Substitutions in a minibinder against Kutzneria LigA

The starting design is a 64-residue minibinder with three helices, modelled against the LigA protein of an unclassified Kutzneria, or possibly one domain of it. All structures and binding effects here come from computation, not measurement.

Target sequence: MSTVIAKQHYEAVLGGRVYRATRTQDPDVVNLRWTGSESPAAGFVQTAPDAYKMSVRLEELESLSLVEWRCEYRGEPFVVNGEDGDSLDVTYVGDSETKARELGMDVRERFVATGEIPRSEAVNLREVKKRYWPKGENV

Starting design: QEEEEEEYDEEEVSKMSDEEIAALAMRLARRRVKRLGMEDDDDAEDYIYRYAEMLYRLIRARFR

The predicted pose of the binder on its target:
């Protein structure tokens, strides 16, 4: 209730306004997504009763960022994929498969360790944004 | 006929360039989308990019 954790997603800024964004098969094109009763700007096409979409090229954007929530659990780093009551769904992002197993993660897929951790034991829960566009600038 | 997941020799991965690791991450992410039955989903490519980014980080952290 007190914390709203969004699943990992892209976020774009165009015309000073922030949109959810999704990547497409063309690496230079993203879809801006808008939920609401009306189109947010010229160029958006309605895709559902309360949803709109506009395809734009990266160079049209002020920015594109990957947004995710992170935390630590028992001294190890995690990305939070979502929350479920008293638990967080997480992906282990440290460098030790052995530690992931010790912490109860599912390691059946190579390189990937996922699972649940108690929400009360997660520390440094925070949103992190990594700028993907423009490239080659400070961040 | 069920195929096992592709095996990756840790020594081979440890010798990969950043570009090779990125390509591996994309390939694994596409395989995951297929396993999840998402390949026809409008958001499949977006998931591929996001999952591949995480794999890239993980592989580099563990093998470089």
């Amino acid at each position: 209730m007190s914390t709203v954790i969004a699943k990992q997603h892209y976020e774009a800024v165009l015309g000073g306004r922030v949109y959810r964004a999704t990547r497409t098969q063309d690496p230079d094109v993203v879809n801006l997504r808008w939920t609401g009763s009306e189109s947010p700007a010229a160029g958006f096409v309605q895709t559902a009763p309360d949803a709109y979409k506009m395809s734009v090229r990266l160079e049209e954007l002020e920015s594109l960022s990957l947004v995710e929530w992170r935390c630590e659990y028992r001294g190890e780093p995690f990305v939070v994929n979502g929350e479920d009551g008293d638990s967080l769904d997480v992906t282990y992002v440290g460098d030790s498969e052995t530690k992931a197993r010790e912490l109860g993660m599912d390691v059946r897929e190579r390189f990937v360790a996922t699972g649940e951790i108690p929400r009360s034991e997660a520390v440094n829960l925070r949103e992190v944004k990594k700028r993907y566009w423009p490239k080659g600038e400070n961040v | 006929q069920e195929e096992e997941e592709e095996e990756y020799d840790e020594e081979e991965v440890s010798k990969m360039s950043d570009e090779e690791i990125a390509a591996l991450a994309m390939r694994l992410a596409r395989r995951r989308v297929k396993r999840l039955g998402m390949e026809d989903d409008d958001d499949a490519e977006d998931y591929i990019y996001r999952y591949a980014e995480m794999l890239y980080r993980l592989i580099r952290a563990r093998f470089r």

Binder helix 3 lies across the target's strands. Its Asp46, Tyr49 and Arg50 gather around target Tyr10, while its Glu53 and Arg57 form salt bridges with target Lys130 and Glu68. A second patch centers on target Phe111, a loop residue touched by binder Tyr8, Leu28, Ile59 and Phe63. Beside it, target Glu109 pairs with binder Arg32 and Arg35, and target Arg110 with binder Glu10.

Each mutant is made from, and compared with, the parent sequence, meaning the best binder so far.

The first mutant is D46Q. Binder Asp46 rests against target Tyr10, Thr22 and Arg23 and hydrogen-bonds to the Arg23 backbone. The substitution is expected to hurt badly and is dropped. No reliable pose emerges, so contacts cannot be compared, but the site may need a short, negatively charged side chain.

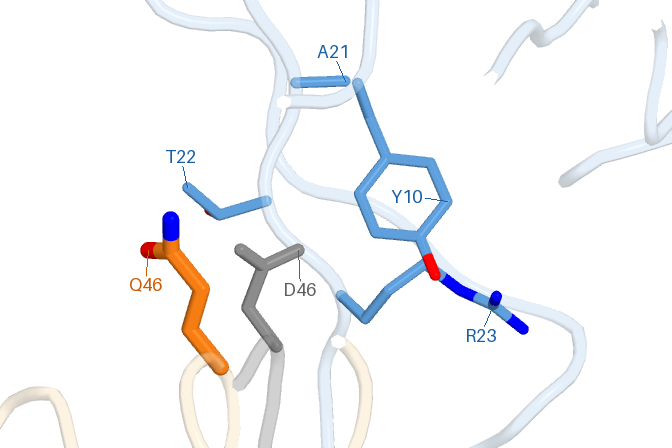
D46Q near target Tyr10, Thr22 and Arg23, with the old side chain gray, the new one orange and target residues blue. Throughout, dashed lines are the polar contacts of just the one model drawn; the description keeps to bonds found in a majority of the models.

M54F/R57D changes two helix 3 residues: Met54, which touches target Val79 and Thr91, and Arg57, which pairs with target Glu68 but lies near the like-charged Arg70. The mutant comes out behind in the prediction and is not kept. Phe54 meets target Val93 instead, and Asp57 pairs with target Lys130. These contacts may be poor replacements for the old ones, though neither substitution can be blamed alone.

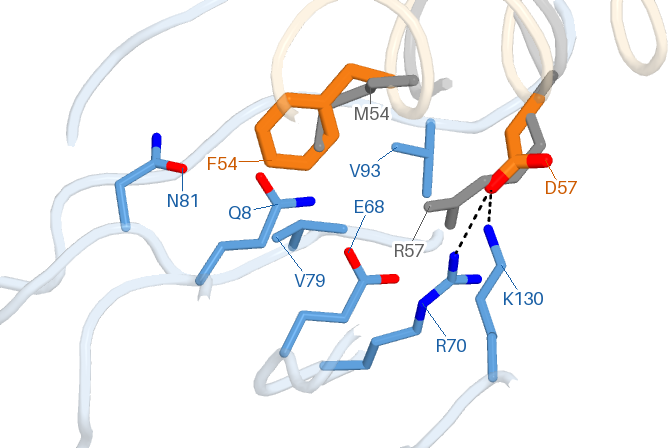
M54F/R57D with target Glu68, Arg70, Val79, Val93 and Lys130.

E4D shortens a loop residue near the binder's N-terminus that has no lasting target contact. The prediction is about the same, so the parent sequence stays. Asp4 also finds no partner, and the salt bridge from binder Glu10 to target Arg110 disappears at no evident cost.

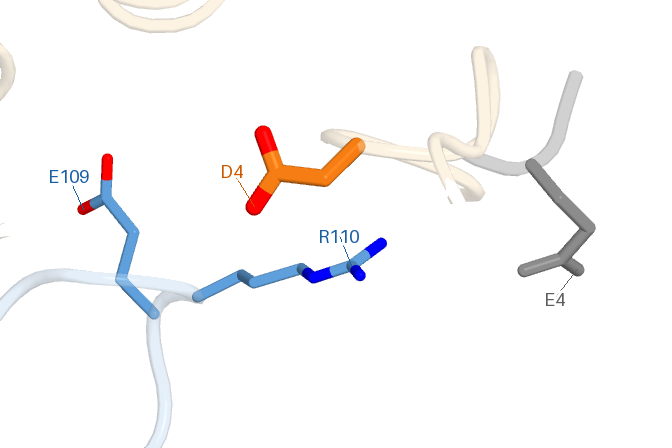
E4D with target Glu109 and Arg110, the old binder overlaid on the new pose.

E45H/D46E alters neighbors in helix 3. Glu45 lies against target Thr24 and Gln25, and Asp46 holds the backbone of target Arg23. The calculation strongly disfavors the pair, which is discarded. The binder cannot be placed with confidence. Glutamate keeps the charge at position 46, so its extra length may be the trouble, but His45 could also contribute.

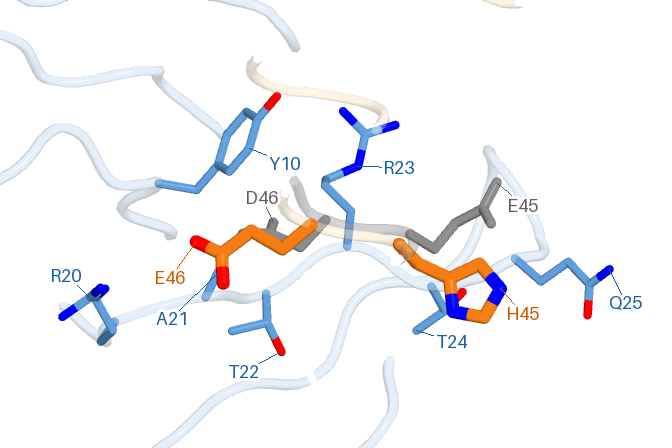
E45H/D46E with target Tyr10 and Thr22 through Gln25.

L58V puts a smaller, branched side chain in helix 3, where Leu58 touches target Val93. This is expected to help, and the mutant becomes the parent sequence. Val58 contacts both Val93 and Phe111 of the target, suggesting that its compact shape fits better between these hydrophobic loop residues.

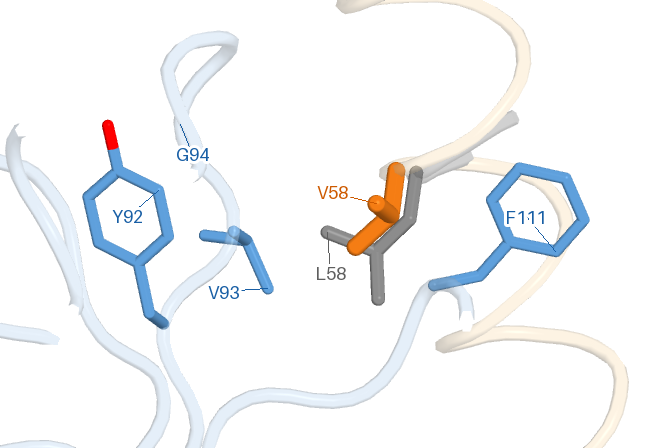
L58V with target Val93 and Phe111.

D46A/E53K replaces two binder acids: Asp46, at target Tyr10, Thr22 and Arg23, and Glu53, which touches target Leu66 and pairs with Lys130. It falls far behind in the prediction and is set aside. There is no dependable pose to inspect. Alanine cannot make a side-chain hydrogen bond, and Lys53 may repel target Lys130, but the two effects cannot be separated.

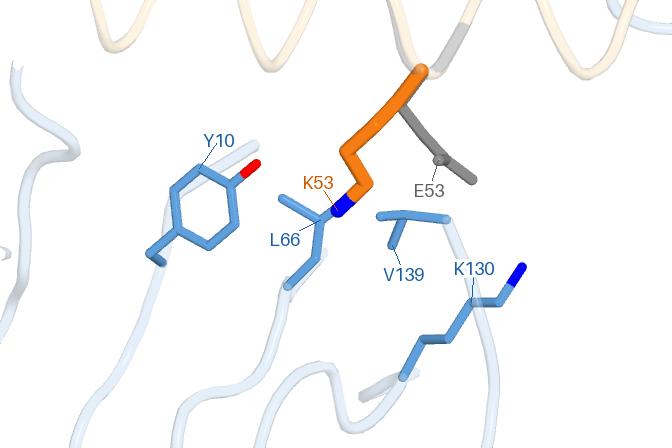
E53K overlaid on the earlier design's pose, with target Tyr10, Leu66 and Lys130.

E10D/V13I falls in helix 1, where Glu10 leans on target Arg110 and forms a salt bridge with it, while Val13 has no persistent contact. The calculation favors this mutant, and both substitutions join L58V in the parent sequence. Asp10 keeps the salt bridge and Ile13 reaches target Phe111, which binder Tyr8 no longer touches. Isoleucine's extra carbon plausibly improves packing around the ring, although the gain belongs to the pair.

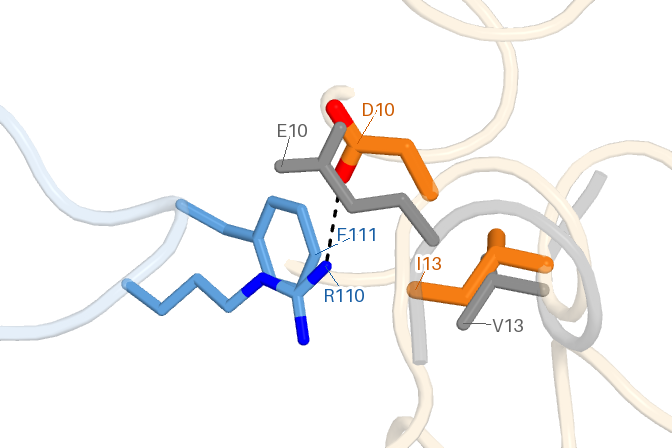
E10D/V13I with target Arg110 and Phe111.

E45A trims the binder glutamate that sits against target Thr24 and Gln25. It is expected to make little difference and is not carried forward. Ala45 touches the same two residues, so this contact seems to need neither charge nor length.

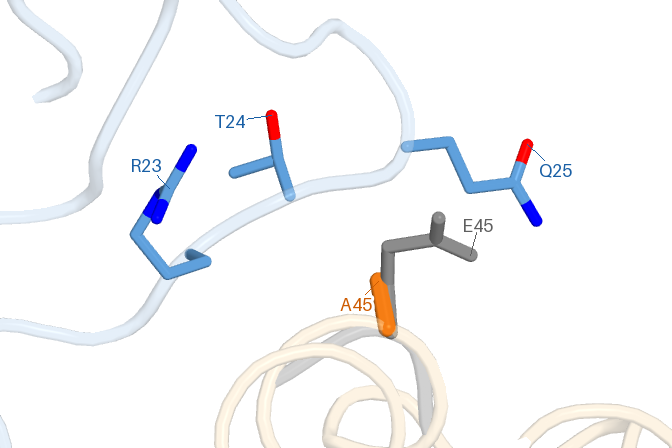
E45A with target Arg23, Thr24 and Gln25.

E53D shortens an acid that, in the current parent sequence, touches target Leu66, pairs with Lys130 and hydrogen-bonds to Tyr132. The mutant comes out level in the prediction, and Glu53 stays. Asp53 loses the hydrogen bond and lies near the like-charged target Glu68, but retains the Leu66 and Lys130 contacts, which may be the ones that matter.

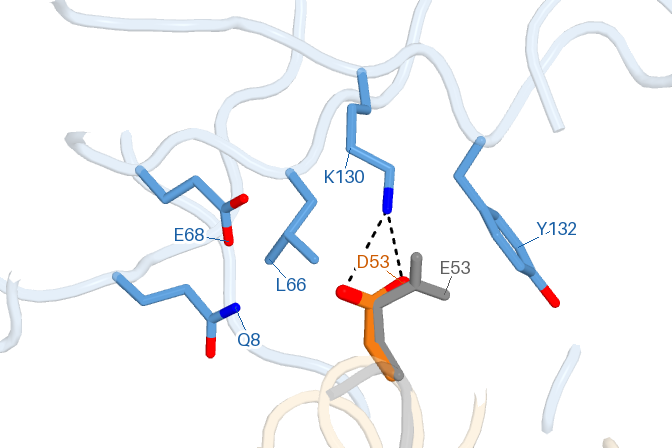
E53D with target Leu66, Glu68, Lys130 and Tyr132.

Y51Q replaces a helix 3 tyrosine that hydrogen-bonds to target Glu109. The calculation has no clear preference, leaving the parent sequence unchanged. Gln51 makes no stable contact, while binder Leu55 now meets target Phe111. Either the hydrogen bond is worth little or the new packing offsets its loss.

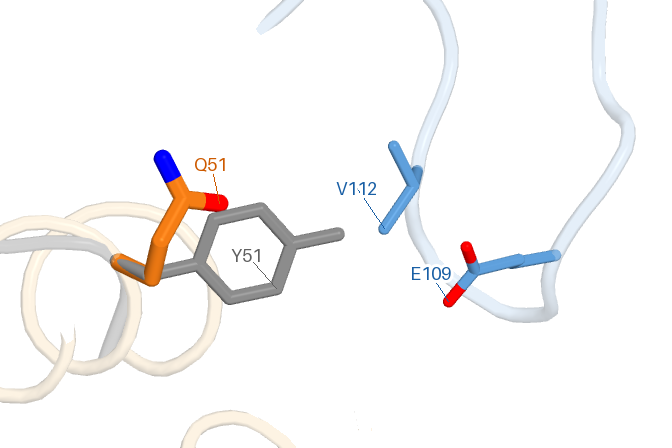
Y51Q with target Glu109 and Val112.

D9S removes the charge from a binder loop residue that only grazes target Arg110. It is expected neither to help nor to hurt, and is not adopted. Ser9 is just as peripheral, which probably explains the indifference.

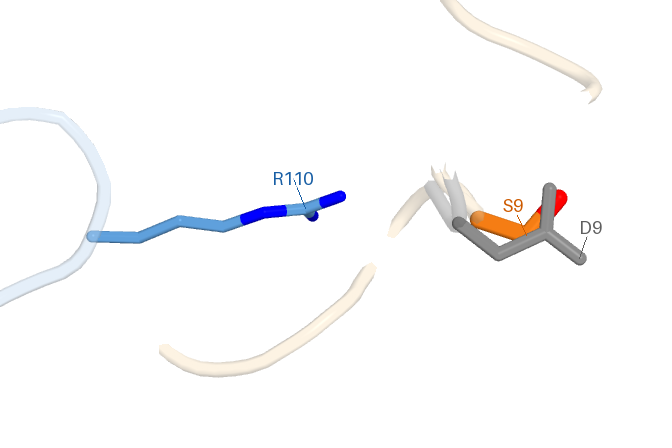
D9S with target Arg110.

Y8F takes the hydroxyl off binder Tyr8, whose backbone hydrogen-bonds to target Arg110. The prediction hardly moves, and tyrosine is retained. Phe8 makes the same bond, as is reasonable for an interaction that uses the main chain.

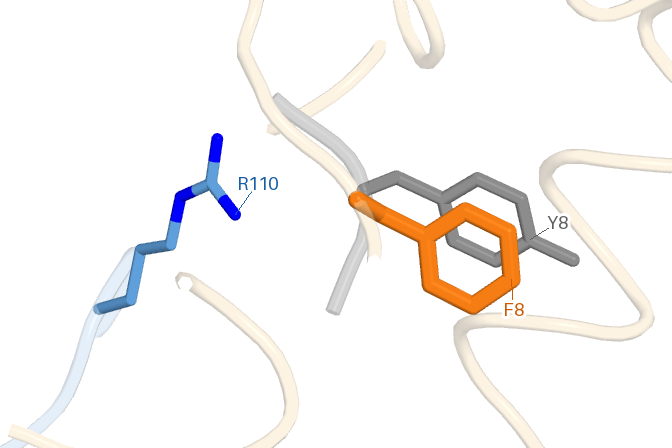
Y8F with target Arg110.

E7D shortens a binder loop acid with no regular partner on the target. Mutant and parent sequence come out about even in the calculation, so Glu7 remains. Asp7 brushes target Arg110, apparently too lightly to matter.

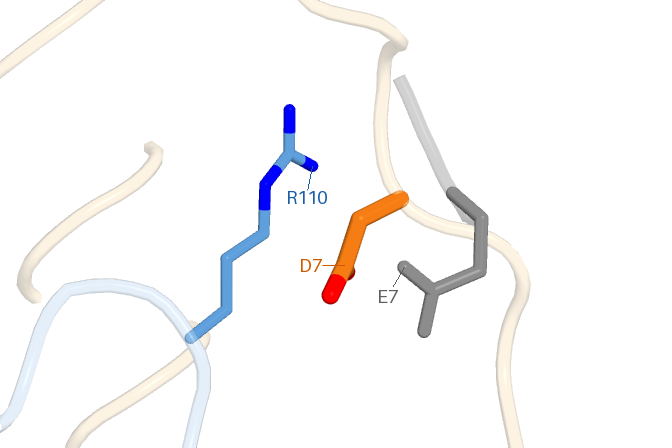
E7D with target Arg110.

D46H puts a ring in place of the aspartate lying against target Tyr10, Thr22 and Arg23. It is disfavored by the calculation and dropped. His46 still touches Tyr10 and Thr22 and bonds to the Arg23 backbone, but no longer packs against Arg23. Binder Tyr49 and Arg50 both lose target Tyr10, and Arg50 also loses Leu66. Elsewhere, binder Leu55 gains target Phe111 and binder Arg57 approaches the like-charged target Lys130. The hydrogen bond alone seems insufficient; the small aspartate probably also lets its neighbors settle onto the target.

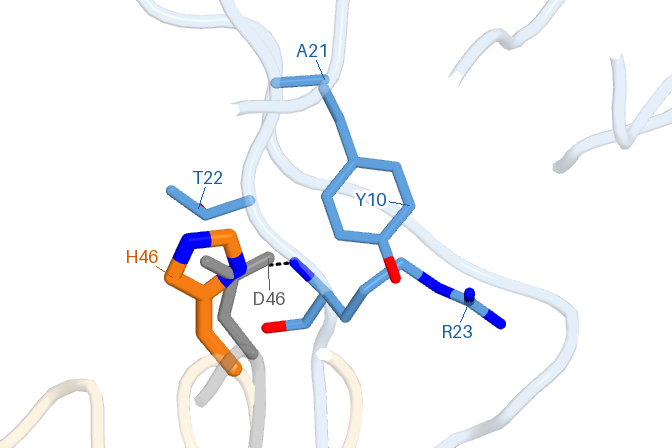
D46H with target Tyr10, Thr22 and Arg23.

R35K exchanges one positive residue for another in helix 2, where Arg35 forms a salt bridge with target Glu109. Predicted binding is essentially unchanged, and the parent sequence stands. Lys35 does not keep the bridge, which may be dispensable because binder Arg32 also pairs with Glu109.

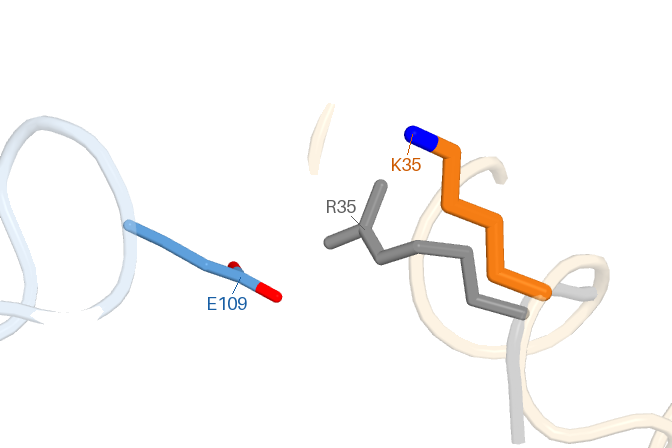
R35K with target Glu109.

I13E puts an acid where binder Ile13 rests against target Phe111. The mutant comes out far behind in the prediction and is rejected. Glu13 has no sustained contact, and the backbone hydrogen bond from binder Tyr8 to target Arg110 is lost too. A charge is probably costly in this hydrophobic cluster and may unsettle the nearby binder loop.

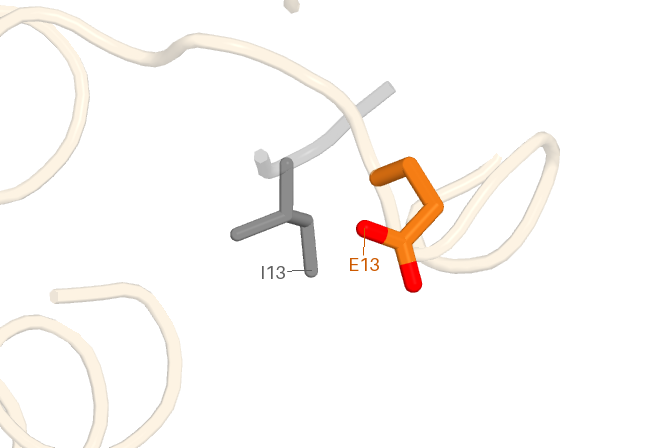
I13E with the old binder overlaid on the new pose and no target residue near enough to draw.

The best design overall is E10D/V13I/L58V. It comes out far ahead of the starting design in the prediction, and its interface is modelled with confidence.

Final design: QEEEEEEYDDEEISKMSDEEIAALAMRLARRRVKRLGMEDDDDAEDYIYRYAEMLYRVIRARFR

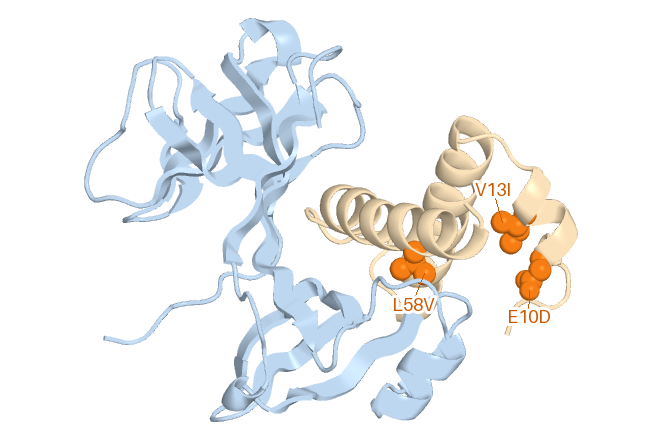
The final complex, with the target pale blue, the binder pale orange and the E10D/V13I/L58V side chains as orange spheres.

The predictions favor a binder that surrounds target Phe111 with hydrophobic side chains, here Ile13, Leu28, Val58, Ile59 and Phe63. Valine is preferred to leucine at 58, where it also touches target Val93. On the target's strands, they favor aspartate at binder position 46, with binder Tyr49 and Arg50 seated against target Tyr10. Binder Met54 and Arg57 are best retained, though they were only changed together.

Complementary charges border these patches in the model: binder Asp10 faces target Arg110, Arg32 faces target Glu109, Asp43 faces target Arg33, Arg62 faces target Glu97, and either acid at 53 faces target Lys130. Not every polar contact is needed, since those of binder Arg35 and Tyr51 can each go with little predicted effect. Binder positions 4, 7, 8 and 9 tolerate the mild changes tried, and 45 accepts alanine. The predictions argue against replacing Asp46, against an acid at 13 and, less certainly, against a positive charge at 53.